# Fitting a nanobody to a phage tail assembly chaperone-like protein

The surface this nanobody covers is mostly helical, with a strip of small alanine side chains flanked by charged residues and larger hydrophobic ones. It belongs to the target, a phage tail assembly chaperone-like domain-containing protein.

Target sequence: MRPAPAVTLPLPDALHAIVEPFNQGEDERIWRAAELAAVTWLRDRHRDQLEIKVPTALSDNQYNELLVYMQSLRDWPQSPDFPQAEHRPVAPSWIAEQTQ

Starting nanobody: EVQLVESGGGLVQAGGSLRLFCAASGFTFDSAVLAWLRQAPGKRREWVADILDESFIDYADSVKDRFTISRDNAKNTVSLQMNSLKPEDTAIYFCARFEPARVGGKYDPGSKQIYWGQGTQVTVSS

The two are predicted to dock like this:
Amino acid sequence: MRPAPAVTLPLPDALHAIVEPFNQGEDERIWRAAELAAVTWLRDRHRDQLEIKVPTALSDNQYNELLVYMQSLRDWPQSPDFPQAEHRPVAPSWIAEQTQ
Amino acid sequence: EVQLVESGGGLVQAGGSLRLFCAASGFTFDSAVLAWLRQAPGKRREWVADILDESFIDYADSVKDRFTISRDNAKNTVSLQMNSLKPEDTAIYFCARFEPARVGGKYDPGSKQIYWGQGTQVTVSS
Repeated sequence: MRPAPAVTLPLPDALHAIVEPFNQGEDERIWRAAELAAVTWLRDRHRDQLEIKVPTALSDNQYNELLVYMQSLRDWPQSPDFPQAEHRPVAPSWIAEQTQ
Repeated sequence: EVQLVESGGGLVQAGGSLRLFCAASGFTFDSAVLAWLRQAPGKRREWVADILDESFIDYADSVKDRFTISRDNAKNTVSLQMNSLKPEDTAIYFCARFEPARVGGKYDPGSKQIYWGQGTQVTVSS
């Protein structure tokens, strides 16, 4: 019974949120949340570029792949393979080459 | 700095309702995934609900159809409406936020940082 402080720092020793064992399901929801947060800017940039009618950095196909990936992340907790980390949704390979 | 301040907890009889609020600051709220967690005495922390945006919401089975998570990006708040409360809902409830897993497109080894507040106590009496 130890609530985290109102502001937390990255955990090795100062905070207990990551040090306390999460079960597999909690680990997978944390991963999912962090991954969703990490790729949302790509969706937002594409939508913004379309709105102001400038060339998009992502192709139509890449954008579709991104949306499919985001949907698979949102649906991950309902998958019959959840919470097995080896069966996580796989990001499109081109995401690793994107920079802000 | 990241701050998450929960409020709205209290004592309520079984069958009652409460609404929790979380005021957030120190990060880009609109793009963050927000969550409510809870921890009952002697039990592990439990994931209650999370929200990316109004179209993407998830609930634990134990609270599905009784609890509703929502967010107000204009006020940087996330809320949890809790209806049909049961004694087993008694817990400290925490608002939580997660760091993005990537910087740009590259996986960040320092990802999975979790921020949560001090919590607000909900006690449901029979």

All structures and outcomes here are computed rather than measured, so real binding may differ. Numbering runs sequentially along each chain, not by an antibody scheme. Residues belong to the binder unless marked as the target's, and CDR1 to CDR3 are its binding loops. Each design is made from the current lead, initially the starting nanobody, and its changes carry forward only if it takes the lead.

## 1. F56W and F98M

F56 in CDR2 rests against target R74, and F98 in CDR3 against target I30 and A33. With F56W and F98M, would binding stay the same?

No, it is predicted to decrease. W56 adds target L36 and L73, and M98 keeps its partners, but the binder shifts, separating A101 from target A34 and breaking R102's salt bridge to target E35. Those losses may outweigh the extra packing.

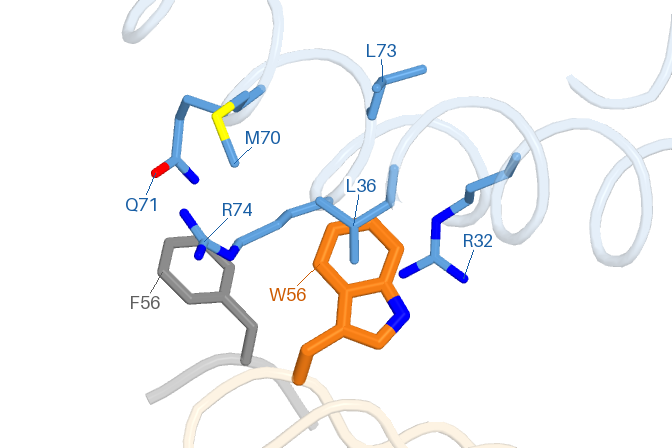
F56W near target L36, L73 and R74, with the old side chain gray, the new one orange and target residues blue. Each close-up shows one of several predicted models, with close polar atoms joined by dashes; the text counts only contacts that most of the models share.

## 2. S31R

S31 in CDR1 only grazes target A37. Does S31R gain or lose affinity?

It gains predicted affinity and becomes the current lead. R31 lies against target W41 and forms a salt bridge with target D44, while framework Q39 and R45 gain hydrogen bonds to target E20. Arginine's length and charge probably suit this aromatic and acidic patch.

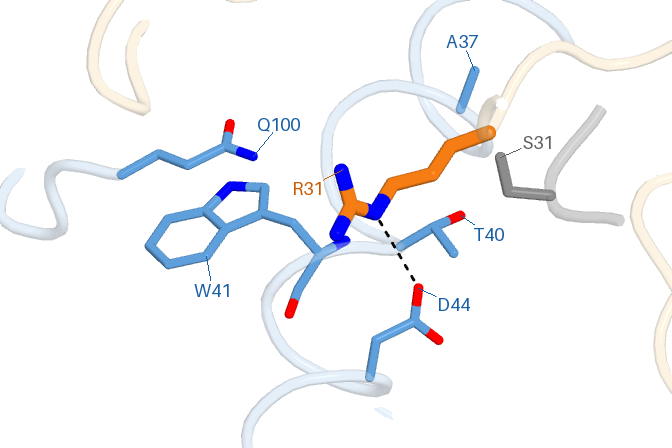
S31R near target A37, W41 and D44.

## 3. V33L

V33 in CDR1 sits against target A33. If you ordered V33L, should you expect better or worse binding than the current lead's?

Worse; predicted binding drops. L33 still meets target A33, but framework contacts with target E20 and D13 are lost. There may be little room for a longer side chain.

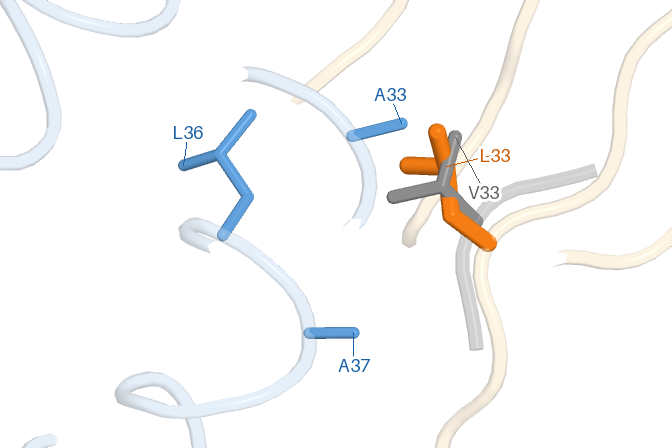
V33L near target A33, L36 and A37.

## 4. D50E

D50 in CDR2 forms a salt bridge with target R32. If D50E were the only difference, would binding hold steady?

No, it is expected to fall. The bridge survives, but the binder moves and loses contacts with target A17 and M70. Accommodating the extra methylene may displace other parts of the interface.

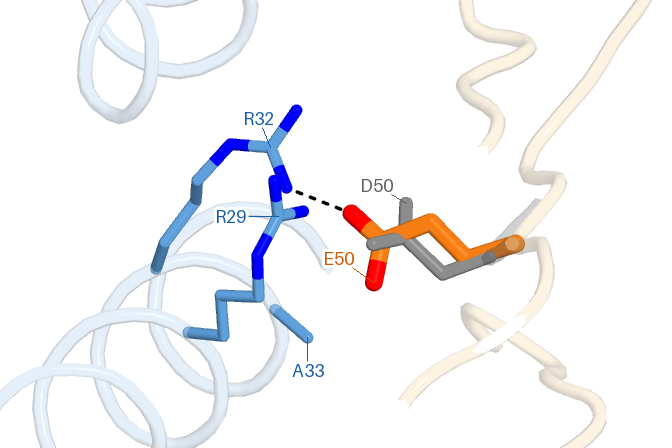
D50E near target R29, R32 and A33.

## 5. Y59Q and G104E

Y59 in CDR2 has no lasting target contact, and G104 in CDR3 brushes target Q98 and T99. Do Y59Q and G104E raise or lower affinity?

They lower computed affinity. Neither new residue finds a partner, and framework contacts with target A17 and E20 disappear. The loop may need glycine's flexibility, though either change could be responsible.

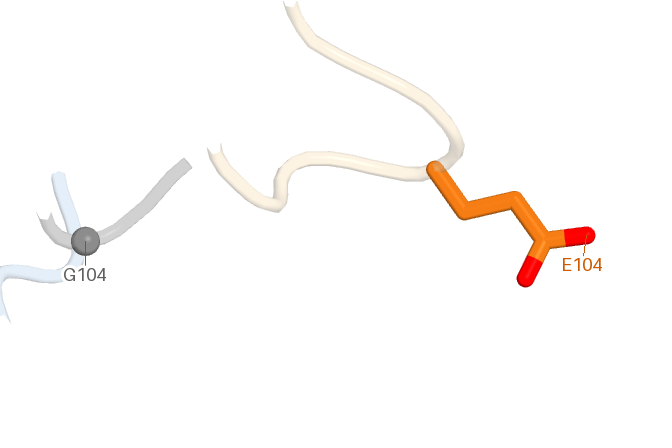
G104E, with the old binder laid onto the new pose and no target residue close enough to draw.

## 6. V33Y and K106I

V33 meets target A33, while K106 in CDR3 skims target A96. Would a design with V33Y and K106I bind better or worse?

Far worse, by prediction. Y33 adds a hydrogen bond to target R32, but I106 finds no partner and A101 loses its backbone bond to target A34. The large ring may push the binder out of position.

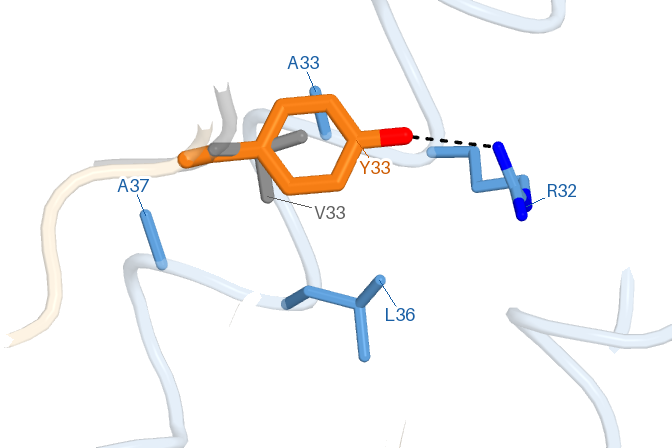
V33Y near target R32, A33 and L36.

## 7. F56Y and A101K

F56 now nestles among target L36, M70 and R74, and A101 in CDR3 bonds backbone to backbone with target A34. Would F56Y and A101K leave binding unchanged?

No, modelled binding decreases. Y56 keeps the same neighbors, but K101 disengages and R102 loses target E35 and A38. This suggests that lysine fits poorly, although it is not tested alone.

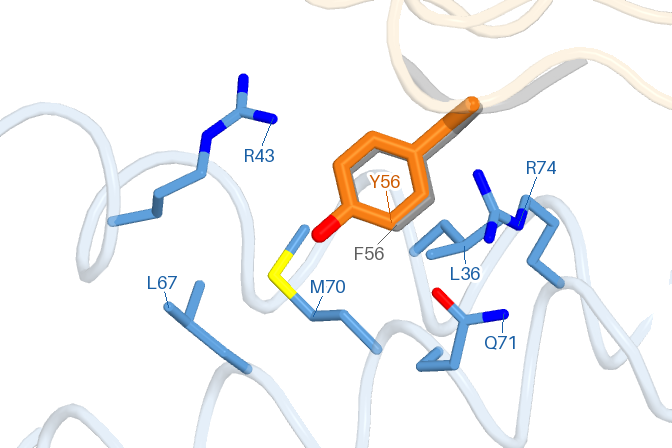
F56Y near target L36, M70 and R74.

## 8. I57W

I57 in CDR2 lightly touches target R74. Does I57W gain or lose affinity?

It loses predicted affinity. W57 only skims target R32 and R74, while R45 loses bonds to target E20 and E26. The added bulk seems to move the binder without finding a pocket.

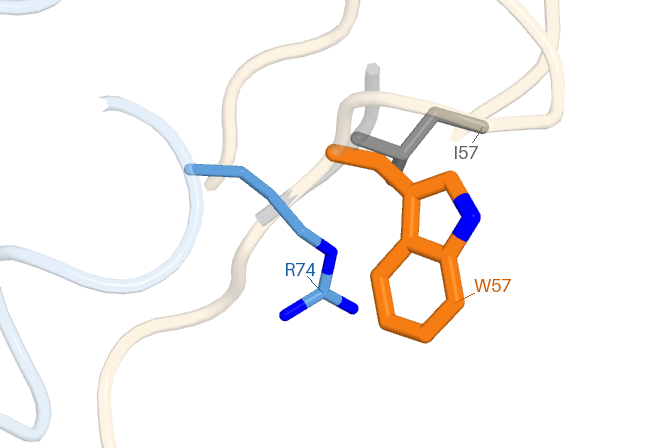
I57W near target R74.

## 9. R31S and R102L

R31 engages target W41 and D44. R102 in CDR3 pairs with target E35 and lies along target A38 and I95. Is binding better or worse with R31S and R102L?

It is predicted to be much worse. S31 merely grazes target A37, and L102 has no stable partner. Giving up both salt bridges and their accompanying packing probably explains the large drop.

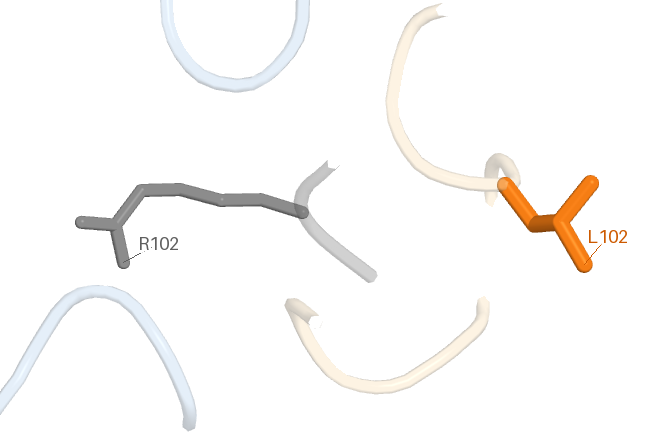
R102L, with the old binder overlaid on the new pose and no target residue within drawing range.

## 10. G105I

G105 in CDR3 brushes target I95, A96 and Q98. With G105I alone, would binding remain the same?

No, predicted binding falls sharply. I105 makes no lasting contact, and the shifted binder loses the bridge from R31 to target D44. Glycine may permit a turn or close approach that branched isoleucine cannot.

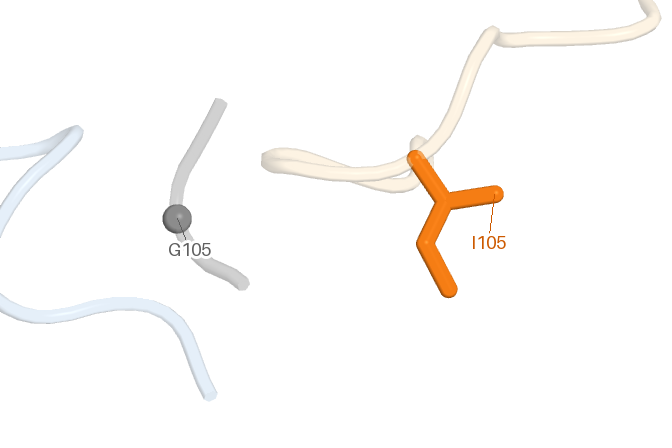
G105I, with the old binder overlaid on the new pose and no target residue near enough to show.

## 11. F56N

F56 lies against target L36, M70 and R74. Does F56N raise or lower affinity?

It lowers computed affinity greatly. N56 touches and hydrogen-bonds to target R74 but gives up target L36 and M70. A polar bond apparently cannot replace the ring's hydrophobic coverage.

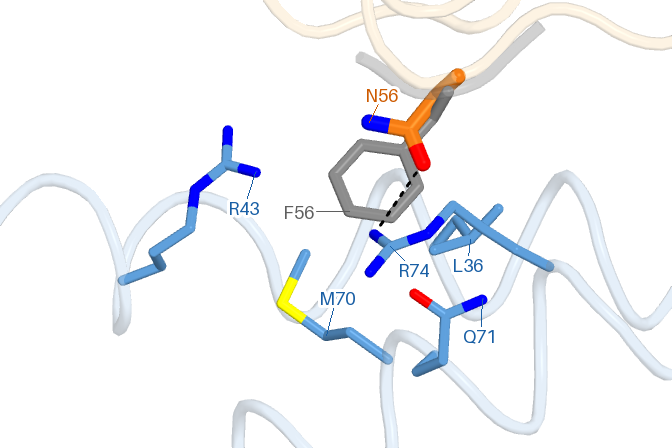
F56N near target L36, M70 and R74.

## 12. P100A and R102T

P100 in CDR3 rests on target A37 and A38, and R102 reaches target E35, A38 and I95. If you ordered P100A with R102T, should you expect better or worse binding?

Worse; modelled binding drops. A100 only grazes target A34 and A37, T102 disengages, and A101 loses target A34. The smaller side chains probably hold this stretch less well against the helix.

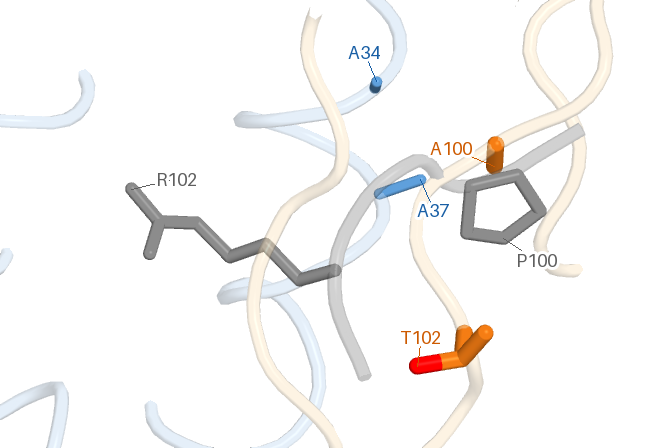
P100A and R102T with target A34 and A37, the old binder laid onto the new pose.

## 13. Y107P and Q113I

In CDR3, Y107 skims target E35 and Q113 has no lasting partner. Would Y107P and Q113I leave binding as it is?

No, it is predicted to increase, and both changes join the current lead. P107 has no stable contact and I113 just brushes target L9. The binder shifts, bringing framework L37 onto target F22 and pairing R44 with target E26, but breaking R31's bridge to target D44. These mixed contacts do not clearly explain the gain.

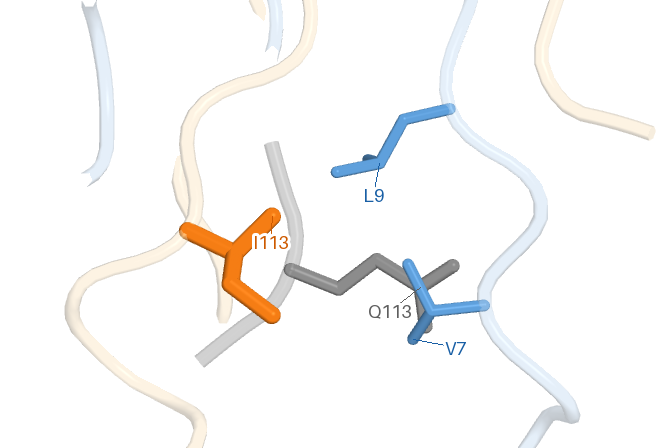
Q113I near target V7 and L9, with the old binder laid onto the new pose.

## 14. F29S and D58N

F29 in CDR1 has no stable target contact, while D58 in CDR2 forms salt bridges with target R29 and R32. Does a design with F29S and D58N gain or lose affinity?

It gains predicted affinity and becomes the current lead. N58 rests against target R32 and hydrogen-bonds to target Q78 and the backbone of target R74. R31 also regains its bridge. Unlike aspartate, asparagine can donate hydrogen bonds, which may help, but F29S could also contribute.

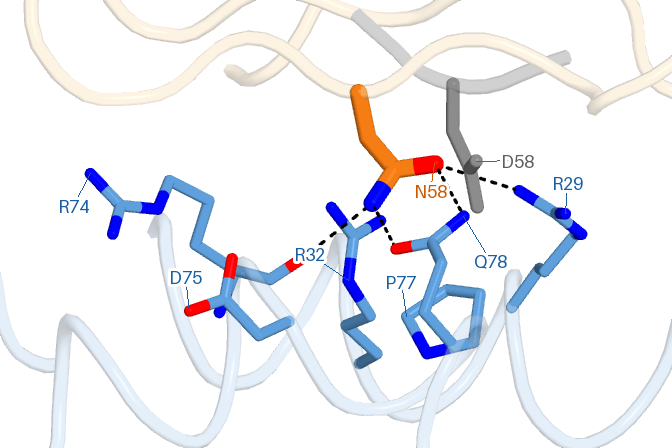
D58N near target R29, R32, R74 and Q78.

## 15. V33Y and I57D

V33 now fits against target A33, L36 and A37, while I57 grazes target R74. Would V33Y with I57D bind better or worse than the current lead?

Far worse, by prediction. D57 forms a salt bridge with target R74 and Y33 a hydrogen bond with target R32, but Y33 loses target L36 and A37, and R31 and G104 lose target W41. Crowding at position 33 is again plausible.

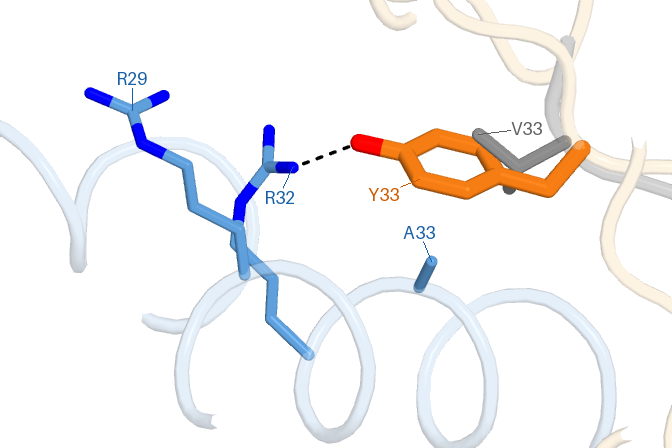
V33Y near target R29, R32 and A33, with the old binder laid onto the new pose.

## 16. D53T and A101V

D53 in CDR2 pairs with target R43, and A101 sits against target A34. Would binding stay the same with D53T and A101V?

No, it is expected to decrease. Neither replacement keeps a stable contact. Threonine lacks the charge for a salt bridge, and valine may be too bulky to let the backbones meet.

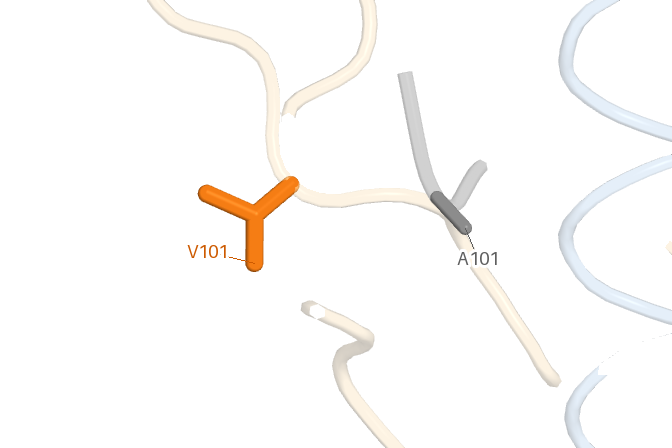
A101V, with the old binder overlaid on the new pose and no target residue close enough to draw.

## 17. R102L

R102 still engages target E35, A38 and I95. Does R102L alone gain or lose affinity?

It loses computed affinity. L102 keeps none of these contacts, and the backbone bonds from A101 to target A34 and from G104 to target W41 also go. Arginine probably anchors the surrounding loop, which neither leucine nor threonine appears to do.

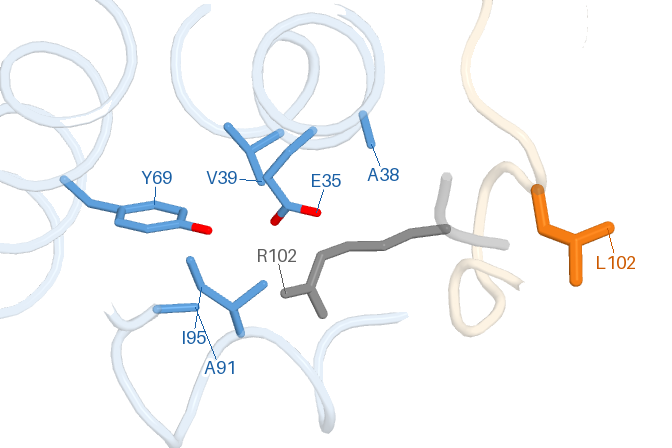
R102L with target E35, A38 and I95.

## 18. A32L and P100Y

A32 in CDR1 brushes target A37, and P100 covers target A37 and A38. If you ordered A32L with P100Y, should you expect better or worse binding?

Much worse; predicted binding drops steeply. L32 finds no partner, Y100 moves to target W31 and A34, and F56, N58 and F98 each lose some packing. Either larger side chain may prevent a close fit to the helix.

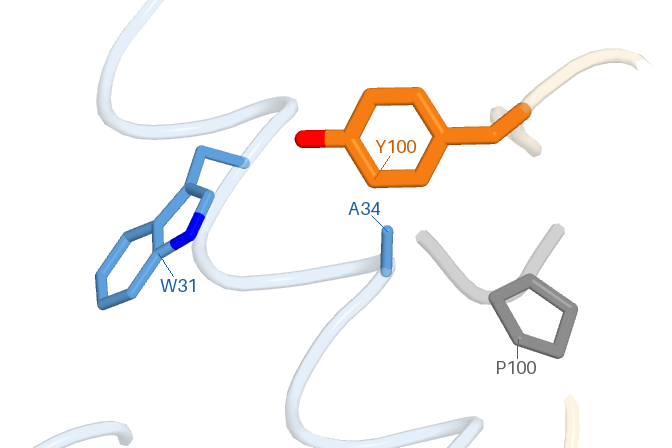
P100Y near target W31 and A34, with the old binder laid onto the new pose.

## 19. V33F and F56V

V33 touches target A33, L36 and A37, and F56 spans target L36, M70, Q71 and R74. Would V33F and F56V together leave binding unchanged?

No, modelled binding decreases greatly. F33 retains only target A33, and V56 only target L36. Both positions remain hydrophobic, so size and shape probably matter.

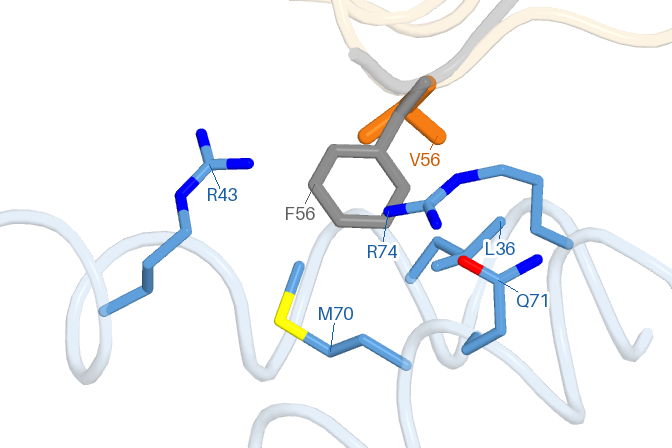
F56V near target L36, M70, Q71 and R74.

## What this target wants from a binder

Design 14 is the best overall and is predicted to bind far better than the start. It carries F29S, S31R, D58N, Y107P and Q113I.

Final sequence: EVQLVESGGGLVQAGGSLRLFCAASGFTSDRAVLAWLRQAPGKRREWVADILDESFINYADSVKDRFTISRDNAKNTVSLQMNSLKPEDTAIYFCARFEPARVGGKPDPGSKIIYWGQGTQVTVSS

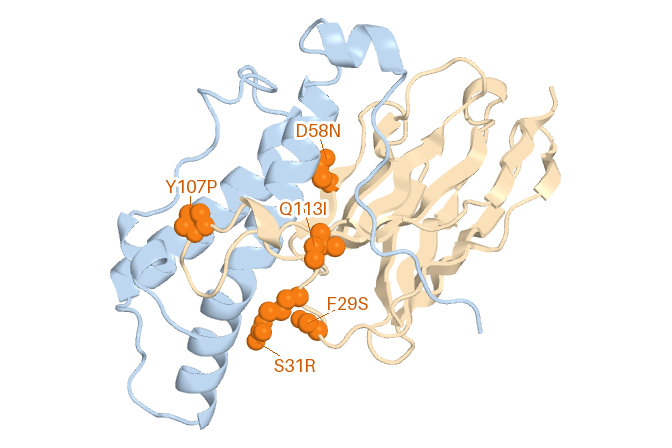
The final complex, with the target pale blue, the binder pale orange and side chains that differ from the start as orange spheres.

The predictions favor compact residues against the target's alanine-rich helix: V33, P100 and A101, whose backbone bonds to target A34. Nearby, F98 covers target I30 and A33. The patch around target L36, M70 and R74 appears to suit phenylalanine at binder position 56.

Around this core, they favor arginine at 31 for target W41 and D44, arginine at 102 for target E35, and aspartates at 50 and probably 53 for target R32 and R43. Neutral, hydrogen-bonding N58 is favored together with S29, and P107 together with I113, though neither pair is separated.

The predictions argue against bulk at 33, 100 and 101, small residues at 56, removing R102, and replacing the glycines at 104 and 105. The evidence for 100, 101 and 104 comes only from paired changes. Judge any new contact by what happens across the whole interface, since a local gain often comes with losses elsewhere.